# Reading a nanobody interface on a perlucin-like protein

The patch of target that this binder covers is a patchwork. Acidic side chains sit close to exposed aromatic rings, a pair of arginines adds positive charge, and loops rich in asparagine and glycine offer polar groups and bare backbone. A binder here has to satisfy charge, polarity and greasy surface all at once.

The target is a perlucin-like protein from Pectinidae, the scallop family, and the binder is a nanobody, a single antibody domain that makes contact mostly through three loops. Nobody has made or tested any of these binders: the structures and the effects on binding are all computed.

Target sequence: MARNSEIIVPLKRVLSSATGCRNGWVRFENSCYFFSKDAETWAEASIMCTDLHSHLAILESTAENTFLKAEAHRFNAVGYWIDGTDLEVENVWRWTSNGDKLAFTDWGGNDPNAGTSANCLVLWRDFSYQWADEGCRRIYNFLCEMSLRQWRGRPSDRMMENSFVTKRSGNES

Starting nanobody: QVQLVESGGGLVQAGGSLRLSCAASGSDFSEDAVGWYRQAPGKQRELVAAISYNDSKYYADSVKGRFTLSRDNAKNTVYLQMNSLKPEDTAVYYCNVYEGEEYWGQGTQVTVSS

Folding the sequences together gives this model.
Amino acid sequence: MARNSEIIVPLKRVLSSATGCRNGWVRFENSCYFFSKDAETWAEASIMCTDLHSHLAILESTAENTFLKAEAHRFNAVGYWIDGTDLEVENVWRWTSNGDKLAFTDWGGNDPNAGTSANCLVLWRDFSYQWADEGCRRIYNFLCEMSLRQWRGRPSDRMMENSFVTKRSGNES
Amino acid sequence: QVQLVESGGGLVQAGGSLRLSCAASGSDFSEDAVGWYRQAPGKQRELVAAISYNDSKYYADSVKGRFTLSRDNAKNTVYLQMNSLKPEDTAVYYCNVYEGEEYWGQGTQVTVSS
Repeated sequence: MARNSEIIVPLKRVLSSATGCRNGWVRFENSCYFFSKDAETWAEASIMCTDLHSHLAILESTAENTFLKAEAHRFNAVGYWIDGTDLEVENVWRWTSNGDKLAFTDWGGNDPNAGTSANCLVLWRDFSYQWADEGCRRIYNFLCEMSLRQWRGRPSDRMMENSFVTKRSGNES
Repeated sequence: QVQLVESGGGLVQAGGSLRLSCAASGSDFSEDAVGWYRQAPGKQRELVAAISYNDSKYYADSVKGRFTLSRDNAKNTVYLQMNSLKPEDTAVYYCNVYEGEEYWGQGTQVTVSS
């Protein structure tokens, strides 16, 4: 047990930072995820994730999808934009951040309608956070993802602890 | 401001049918996503069925095959047809619309006697 400082953050208060992710982000395997508090169009949501040095989430496995749906139920927004669109080719769904076609899917309703205008992919509460296709200008919360490797490219342990402790040790009120 | 009114609830014997309506006023309701939820005494509100913006439909496993959604945009109304009702379907049923904010109706009681 390390007792190097009089100012020790209680263990329960830093559960999210103990994951190796940024404060306010949740970890699954080698990725960190942010469930936004604000709602935006798909395009604005994508820009906001980029500003956070991340991208809209890409869901490629049952395990990842199951975890994120459970977290979405806990946060309880009406919907969370994710990275999938059919913007380049109608009815051909791709993750925009890497260009890959969707292989894994979790459509909540019927399959997406053929012949519709360009749509974007949302984890939708009314589908129990299974996937829905929605017009990209609708307003939903959003889900950002960044890799833990990208985050760990910084001295995360030293940066997080030193920065936090230094500010607290200088605190006189 | 959207105002939602549920109707069509009541008392029915097991095996019977009811049709719930969710009607909106005060705003354009057509093409909105509409969810149906229910809450039984002592339980959390649970999702029953939903119709998306583009008419894709979701049903909870407990109601699949027995409940059917439909929409009449001319009347600004979404219907939930409930067939083969069971006592376990007894609850207050609510409709929900999201249009910048969430809007909930007042609820309509469905009671299924054994």

Numbering simply counts along each chain as shown, not by an antibody scheme. In the starting model, the binder's second loop lies over the target's Trp124, Asp126, Phe127 and Asp133, while its third loop reaches Val78, Arg125 and Tyr140. Each candidate below is compared with the parent sequence, meaning the best design so far. A swap is carried forward only if it is predicted to improve on that parent; otherwise the parent stays as it was.

## The second loop over the acidic strand

What happens when a second-loop tyrosine of the binder becomes a bulkier aromatic, in Tyr53Trp? The result is a predicted loss. Tyr53 rests against the target's Glu134 and Arg138, and the model finds no reliable placement for Trp53. Tryptophan is larger and lacks tyrosine's hydroxyl, which may be why it suits this polar spot less well.

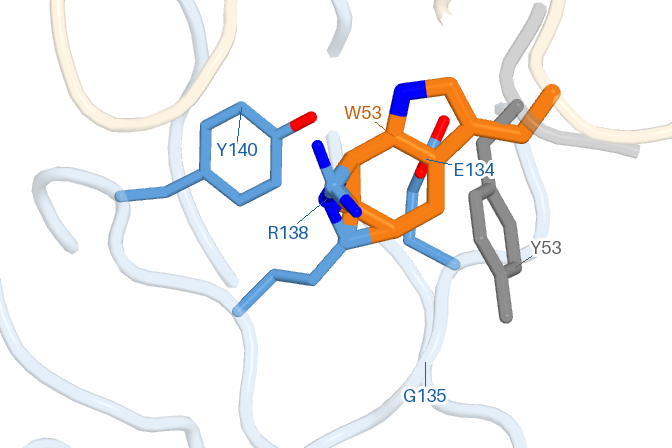
Tyr53Trp, with the old side chain in gray, the new one in orange and the target's Glu134, Gly135, Arg138 and Tyr140 in blue. Here and below, any dashes link polar atoms that lie close in one sampled model; the discussion ignores those that don't recur across predictions.

Next door on the same loop, does Asn54Leu help or hurt? Computed binding goes down. Asn54 hydrogen-bonds to the target's Asp133 through its side chain and to Asn113 through its backbone. Leucine's side chain cannot hydrogen-bond, so the link to Asp133 is probably forfeited, though the new residue's position is uncertain.

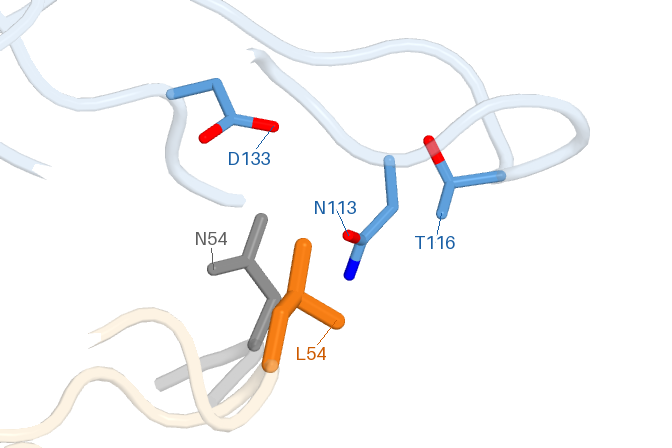
Asn54Leu, laid onto the earlier design's pose, near the target's Asn113, Thr116 and Asp133.

Can the small residue at the start of this loop turn polar, in Ala50Asn? This candidate underperforms in silico. Ala50 nestles against the target's Asp126 and Phe127, and no dependable contacts are modelled for Asn50. Asparagine is bigger than alanine, so limited room is a reasonable guess.

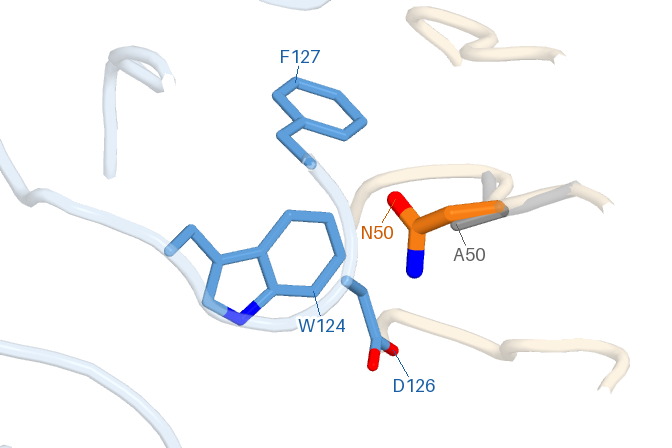
Ala50Asn, laid onto the earlier design's pose, beside the target's Trp124, Asp126 and Phe127.

## From the third loop back to the second

On the binder's third loop, how does Tyr98Ile fare? It is predicted to diminish binding. Tyr98 lies against the target's Val78 and Tyr140, whereas Ile98 has no trustworthy modelled position. Isoleucine is greasy enough for Val78, but it has neither tyrosine's ring nor its hydroxyl, and that may matter here.

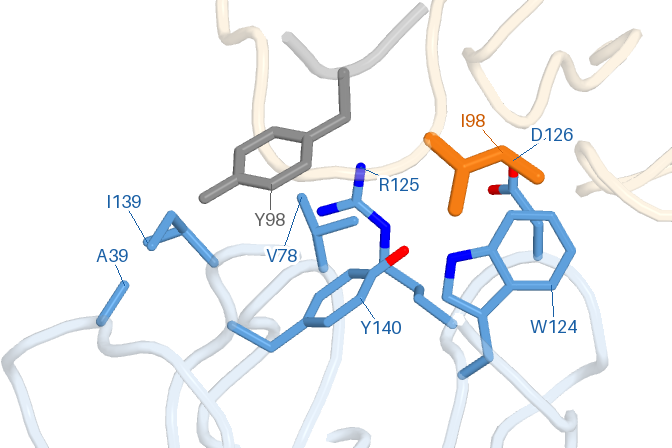
Tyr98Ile, laid onto the earlier design's pose, with the target's Val78, Ile139 and Tyr140 among the residues drawn.

What if a large aromatic at the far end of the second loop shrinks to a polar residue, in Tyr58Asn? This one outperforms the parent sequence in silico, so Asn58 is carried forward. Tyr58 leans on the target's Phe127 and Ser128. Asn58 keeps Phe127, gives up Ser128 and gains a hydrogen bond to the backbone of Asp126. Nearby, the binder's Ser56 picks up contacts with the target's Asn110 and Asp111. A plausible reading is that a polar side chain makes better use of the exposed backbone.

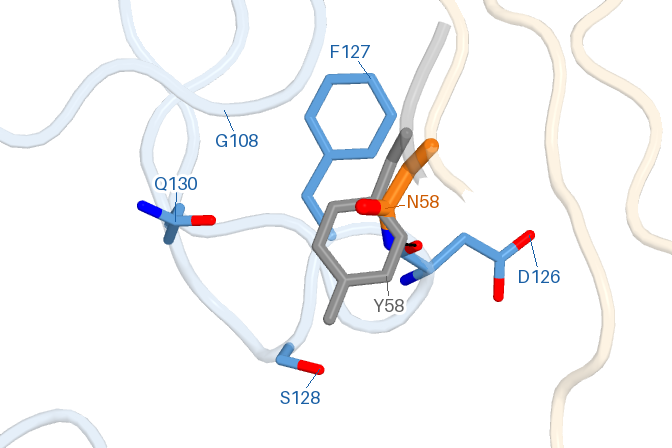
Tyr58Asn, with the target's Asp126, Phe127 and Ser128 among the residues drawn.

Now two swaps arrive together, Asp55Pro in the second loop and Tyr98Trp in the third: does the pair improve matters? It brings a predicted loss. Asp55 touches the target only lightly, and Pro55 makes no lasting contact. Trp98 keeps Val78, Tyr140 and the hydrogen bond to the backbone of Ile139, but no longer packs against Ile139's side chain. Elsewhere, the binder's Ser56 loses its hydrogen bonds to Asp111. The blame cannot be divided between the two swaps.

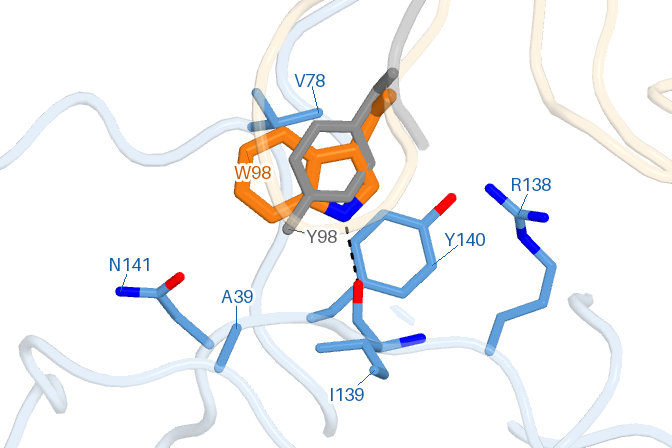
Tyr98Trp, with the target's Val78, Ile139 and Tyr140 among the residues drawn.

## Small and polar positions in the loops

Would a greasy side chain serve at position 56 of the binder, in Ser56Leu? Here the predicted loss is large. Ser56 hydrogen-bonds to the target's Asp111 and to the backbone of Asn110 and Asp111, while Leu56 settles nowhere with confidence. Leucine has no polar group with which to replace those bonds, which likely accounts for much of the drop.

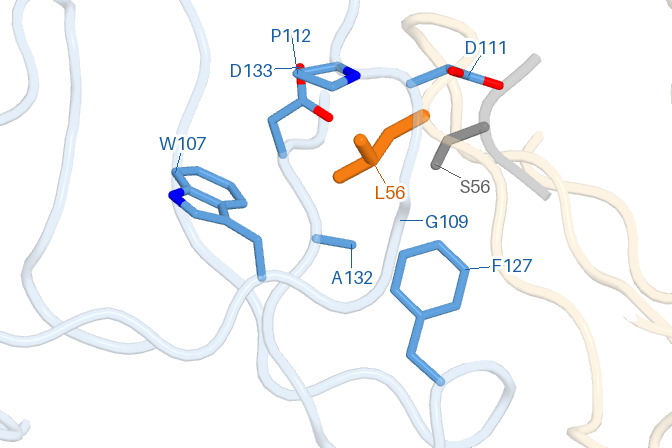
Ser56Leu, with the target's Gly109, Asp111 and Phe127 among the residues drawn.

What does the second loop make of Ala50Leu combined with Tyr53Gly? The candidate falls far behind the parent sequence in silico. Ala50 sits against the target's Asp126. Tyr53 now hydrogen-bonds to Asn119 and the backbone of Gly135, and also touches Glu134 and Arg138. Neither replacement is placed reliably. Glycine has no side chain to take over tyrosine's contacts, but the extra bulk of Leu50 could be just as much at fault.

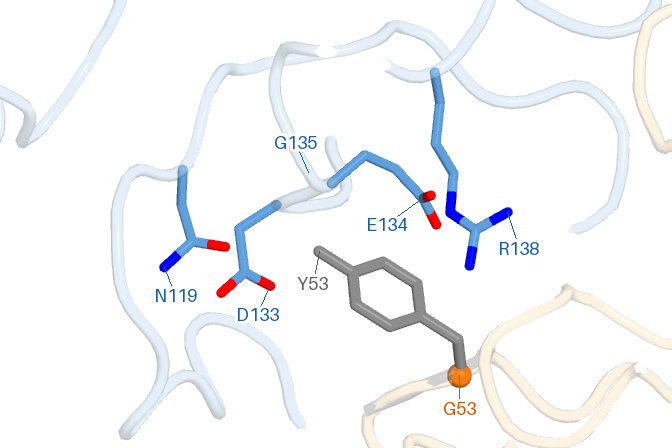
Tyr53Gly, laid onto the earlier design's pose, near the target's Asn119, Glu134, Gly135 and Arg138.

Another pair spans two loops: is there anything to gain from Ala33Leu in the first and Glu102Phe in the third? Computed binding goes down sharply. Ala33 packs against the target's Trp124, and Glu102 forms a salt bridge with Arg125 while also touching Val78. Phenylalanine carries no charge to pair with Arg125, a likely cost, but the enlarged residue at 33 may contribute too.

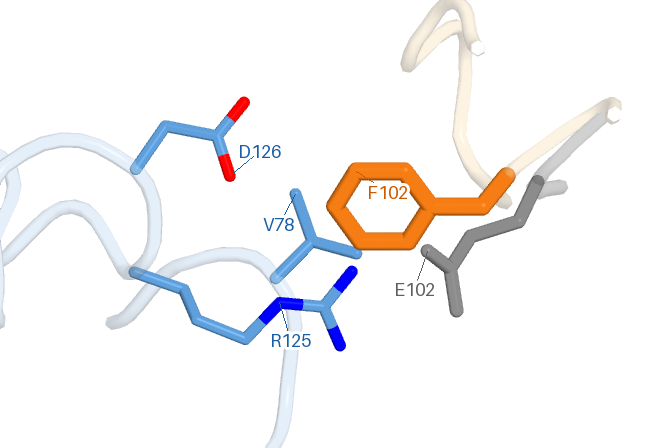
Glu102Phe, laid onto the earlier design's pose, near the target's Val78, Arg125 and Asp126.

## Position 52 and its neighbors

How does the second loop respond to a long, positively charged side chain next to a shortened polar one, in Ser52Arg with Asn54Ser? The pair is predicted to boost binding, and both swaps join the parent sequence. Ser52 touches only Trp124 of the target. Arg52 keeps that contact, forms salt bridges with Asp111 and Glu134, hydrogen-bonds to the backbone of Asp133, and packs on Phe127 and Ala132. Ser54 keeps a link to Asn113, now through its side chain. Positive charge facing acidic residues is an attractive explanation, but the gain belongs to the pair.

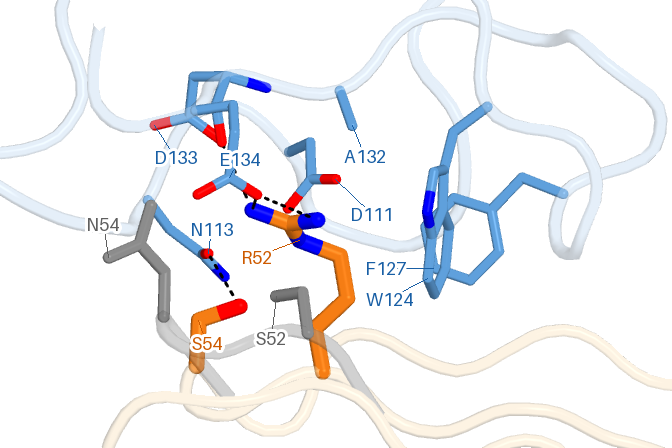
Ser52Arg and Asn54Ser, with the target's Asp111, Asn113, Asp133 and Glu134 among the residues drawn.

With arginine in place, could an aromatic do the same job, in Arg52Trp? No: a large predicted loss follows. The salt bridges to the target's Asp111 and Glu134 need a charge that tryptophan lacks, and the model does not place Trp52 with any certainty.

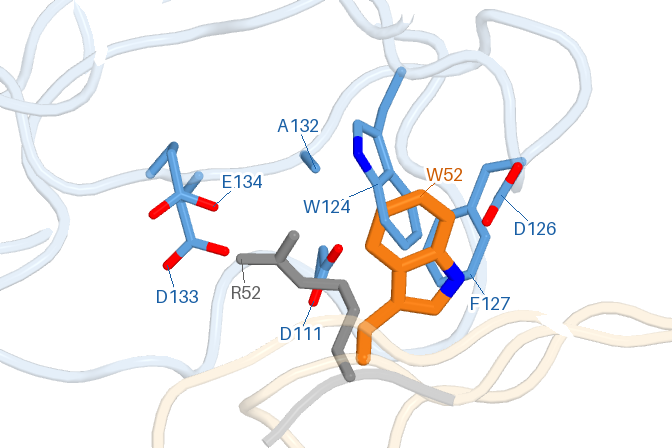
Arg52Trp, laid onto the earlier design's pose, with the target's Asp111, Trp124, Asp133 and Glu134 among the residues drawn.

And can position 50 accept a rigid residue, in Ala50Pro? It is predicted to diminish binding severely. Ala50 fits against the target's Trp124 and Asp126, and Pro50 has no dependable pose. As with asparagine, the newcomer is larger than alanine, so tight space remains a fair inference.

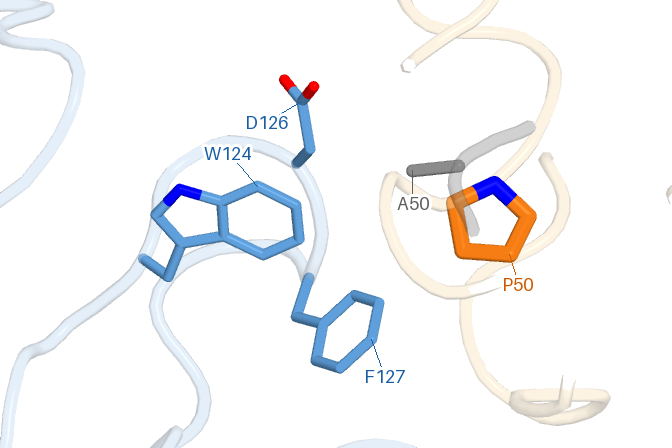
Ala50Pro, laid onto the earlier design's pose, beside the target's Trp124, Asp126 and Phe127.

## The third loop and its partners

Consider Ala50Ser and Tyr98His together: are these gentler changes tolerated? The candidate underperforms by a wide margin in silico. Tyr98 packs on the target's Val78, Ile139 and Tyr140 and hydrogen-bonds to the backbone of Ile139; Ala50 touches Trp124 and Asp126. Neither new residue is positioned convincingly, and the contacts do not show which swap does the harm.

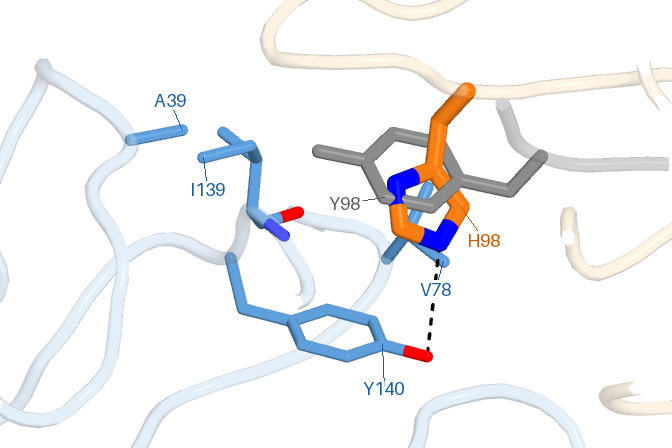
Tyr98His, with the target's Ala39, Val78, Ile139 and Tyr140.

What does Glu102Leu do when it is the only change? Alone, it produces a large predicted loss. Glu102 bridges to the target's Arg125 and packs on Val78. Leucine might suit Val78, but it cannot pair with a positive charge, which probably explains the result.

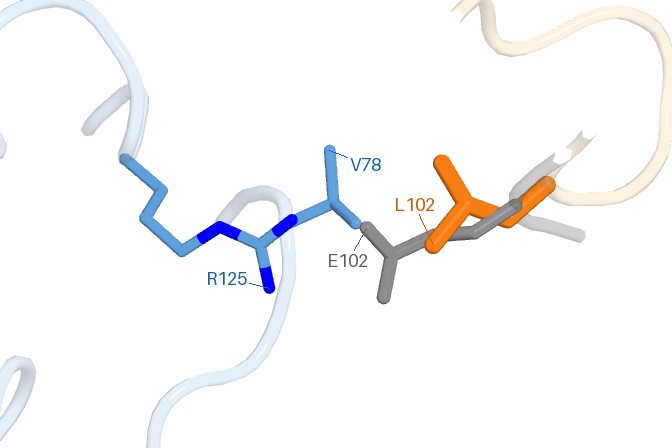
Glu102Leu, laid onto the earlier design's pose, near the target's Val78 and Arg125.

Does a flexible, uncharged side chain work better at 102, in Glu102Met joined by Tyr53Gln? Computed binding again drops steeply. Methionine, too, has no charge for the target's Arg125. Tyr53, which packs on Ala114 in this parent, loses its ring as well, so the damage may be shared. Neither new side chain has a firm modelled position.

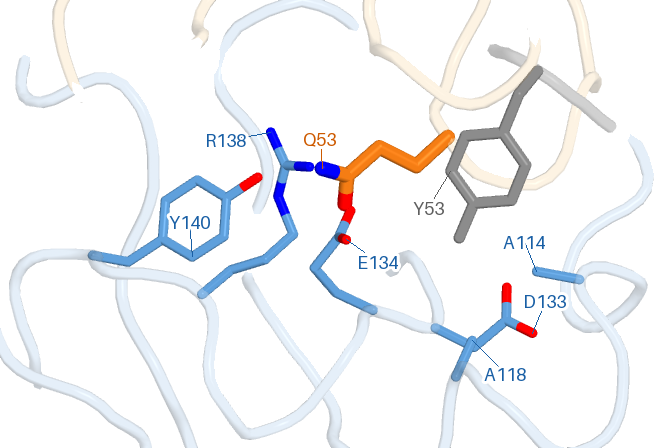
Tyr53Gln, laid onto the earlier design's pose, with the target's Ala114, Glu134 and Arg138 among the residues drawn.

## The first loop and position 53

In the binder's first loop, what follows from trading an acid for an aromatic, in Asp32Tyr? A predicted gain, and Tyr32 is carried forward. Asp32 makes a salt bridge with the target's Arg138; Tyr32 packs on that arginine instead. Meanwhile the binder's Tyr53 gains packing and a hydrogen bond with Glu134. Perhaps the broad aromatic surface against Arg138, along with the new contacts at Tyr53, outweighs the lost charge pair.

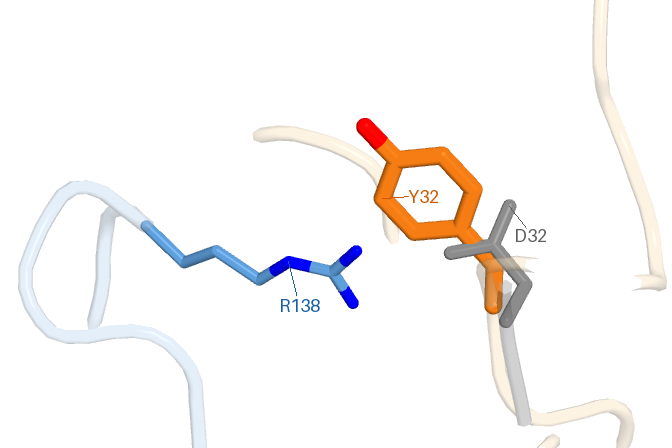
Asp32Tyr, beside the target's Arg138.

In this new setting, how does Tyr53Trp perform alongside Asp55Gly? The pair is predicted to lose binding. Trp53 still packs on the target's Ala114 and hydrogen-bonds to Glu134, and it adds Ala118, but it no longer packs on Glu134. Position 55 has no steady contact before or after. So little changes that the contacts alone do not explain the result.

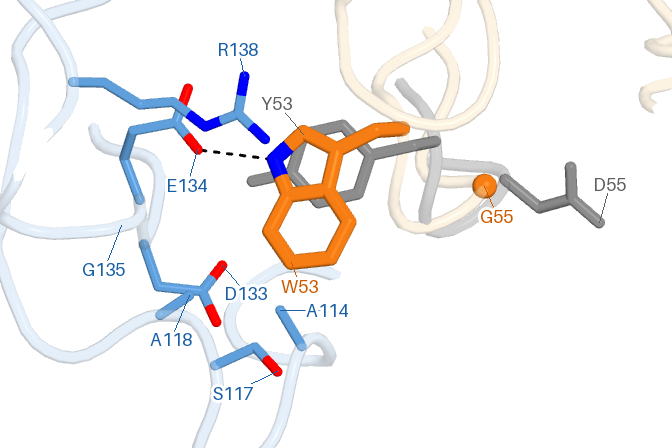
Tyr53Trp and Asp55Gly, with the target's Ala114, Ala118 and Glu134 among the residues drawn.

And Tyr53Trp by itself, with Asp55 kept? It also underperforms the parent sequence in silico. Here Trp53 gives up both Ala114 and Glu134 on the target and packs on Asn113 instead. Losing tyrosine's polar hydroxyl next to Glu134 is a possible cause.

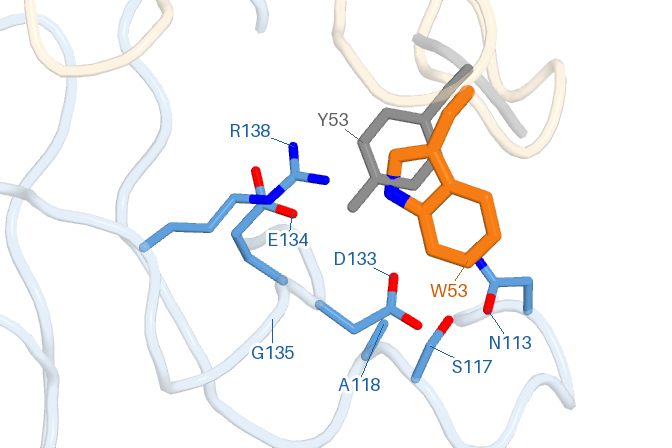
Tyr53Trp, with the target's Asn113, Ala118 and Glu134 among the residues drawn.

## The finished design

The overall best is therefore the parent sequence carrying Asp32Tyr, Ser52Arg, Asn54Ser and Tyr58Asn. It has a large predicted gain over the starting nanobody, with a modelled interface that deserves only moderate confidence.

Final nanobody: QVQLVESGGGLVQAGGSLRLSCAASGSDFSEYAVGWYRQAPGKQRELVAAIRYSDSKNYADSVKGRFTLSRDNAKNTVYLQMNSLKPEDTAVYYCNVYEGEEYWGQGTQVTVSS

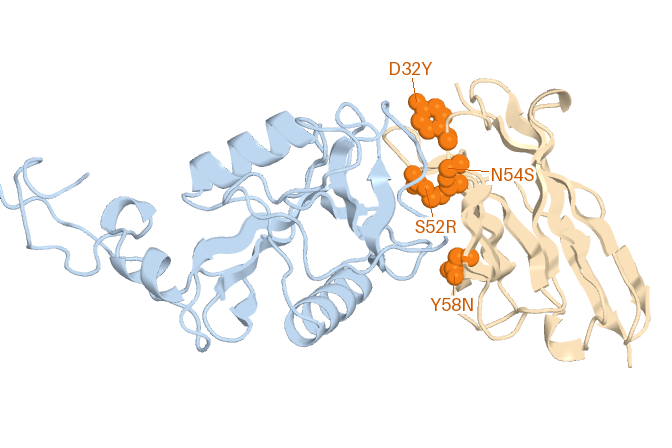
The whole final complex, with the target in pale blue, the binder in pale orange and the side chains that differ from the start as orange spheres.

## What this surface asks of a binder

The predictions favor a negative charge at binder position 102, facing the target's Arg125: every uncharged replacement fares far worse, once as the only change. At 52 they favor arginine, close to Asp111 and the backbone of Asp133; tryptophan there is heavily penalized, although arginine's own gain came together with Ser54.

Small or polar residues suit much of the second loop. Alanine looks best at 50, where larger asparagine and proline each lose on their own. Position 56 favors serine over leucine, 54 favors a polar side chain over leucine, and 58 favors asparagine over tyrosine.

Tyrosine is favored at 32, against Arg138, and at 53, near Ala114 and Glu134, where tryptophan loses in two different parents. It is also favored at 98, against Val78, Ile139 and Tyr140, though only isoleucine was tried there alone.

What to avoid, then, is greasy bulk where the target offers charge or exposed backbone, and extra size at 50. Positions 33 and 55 remain open, since they changed only in company.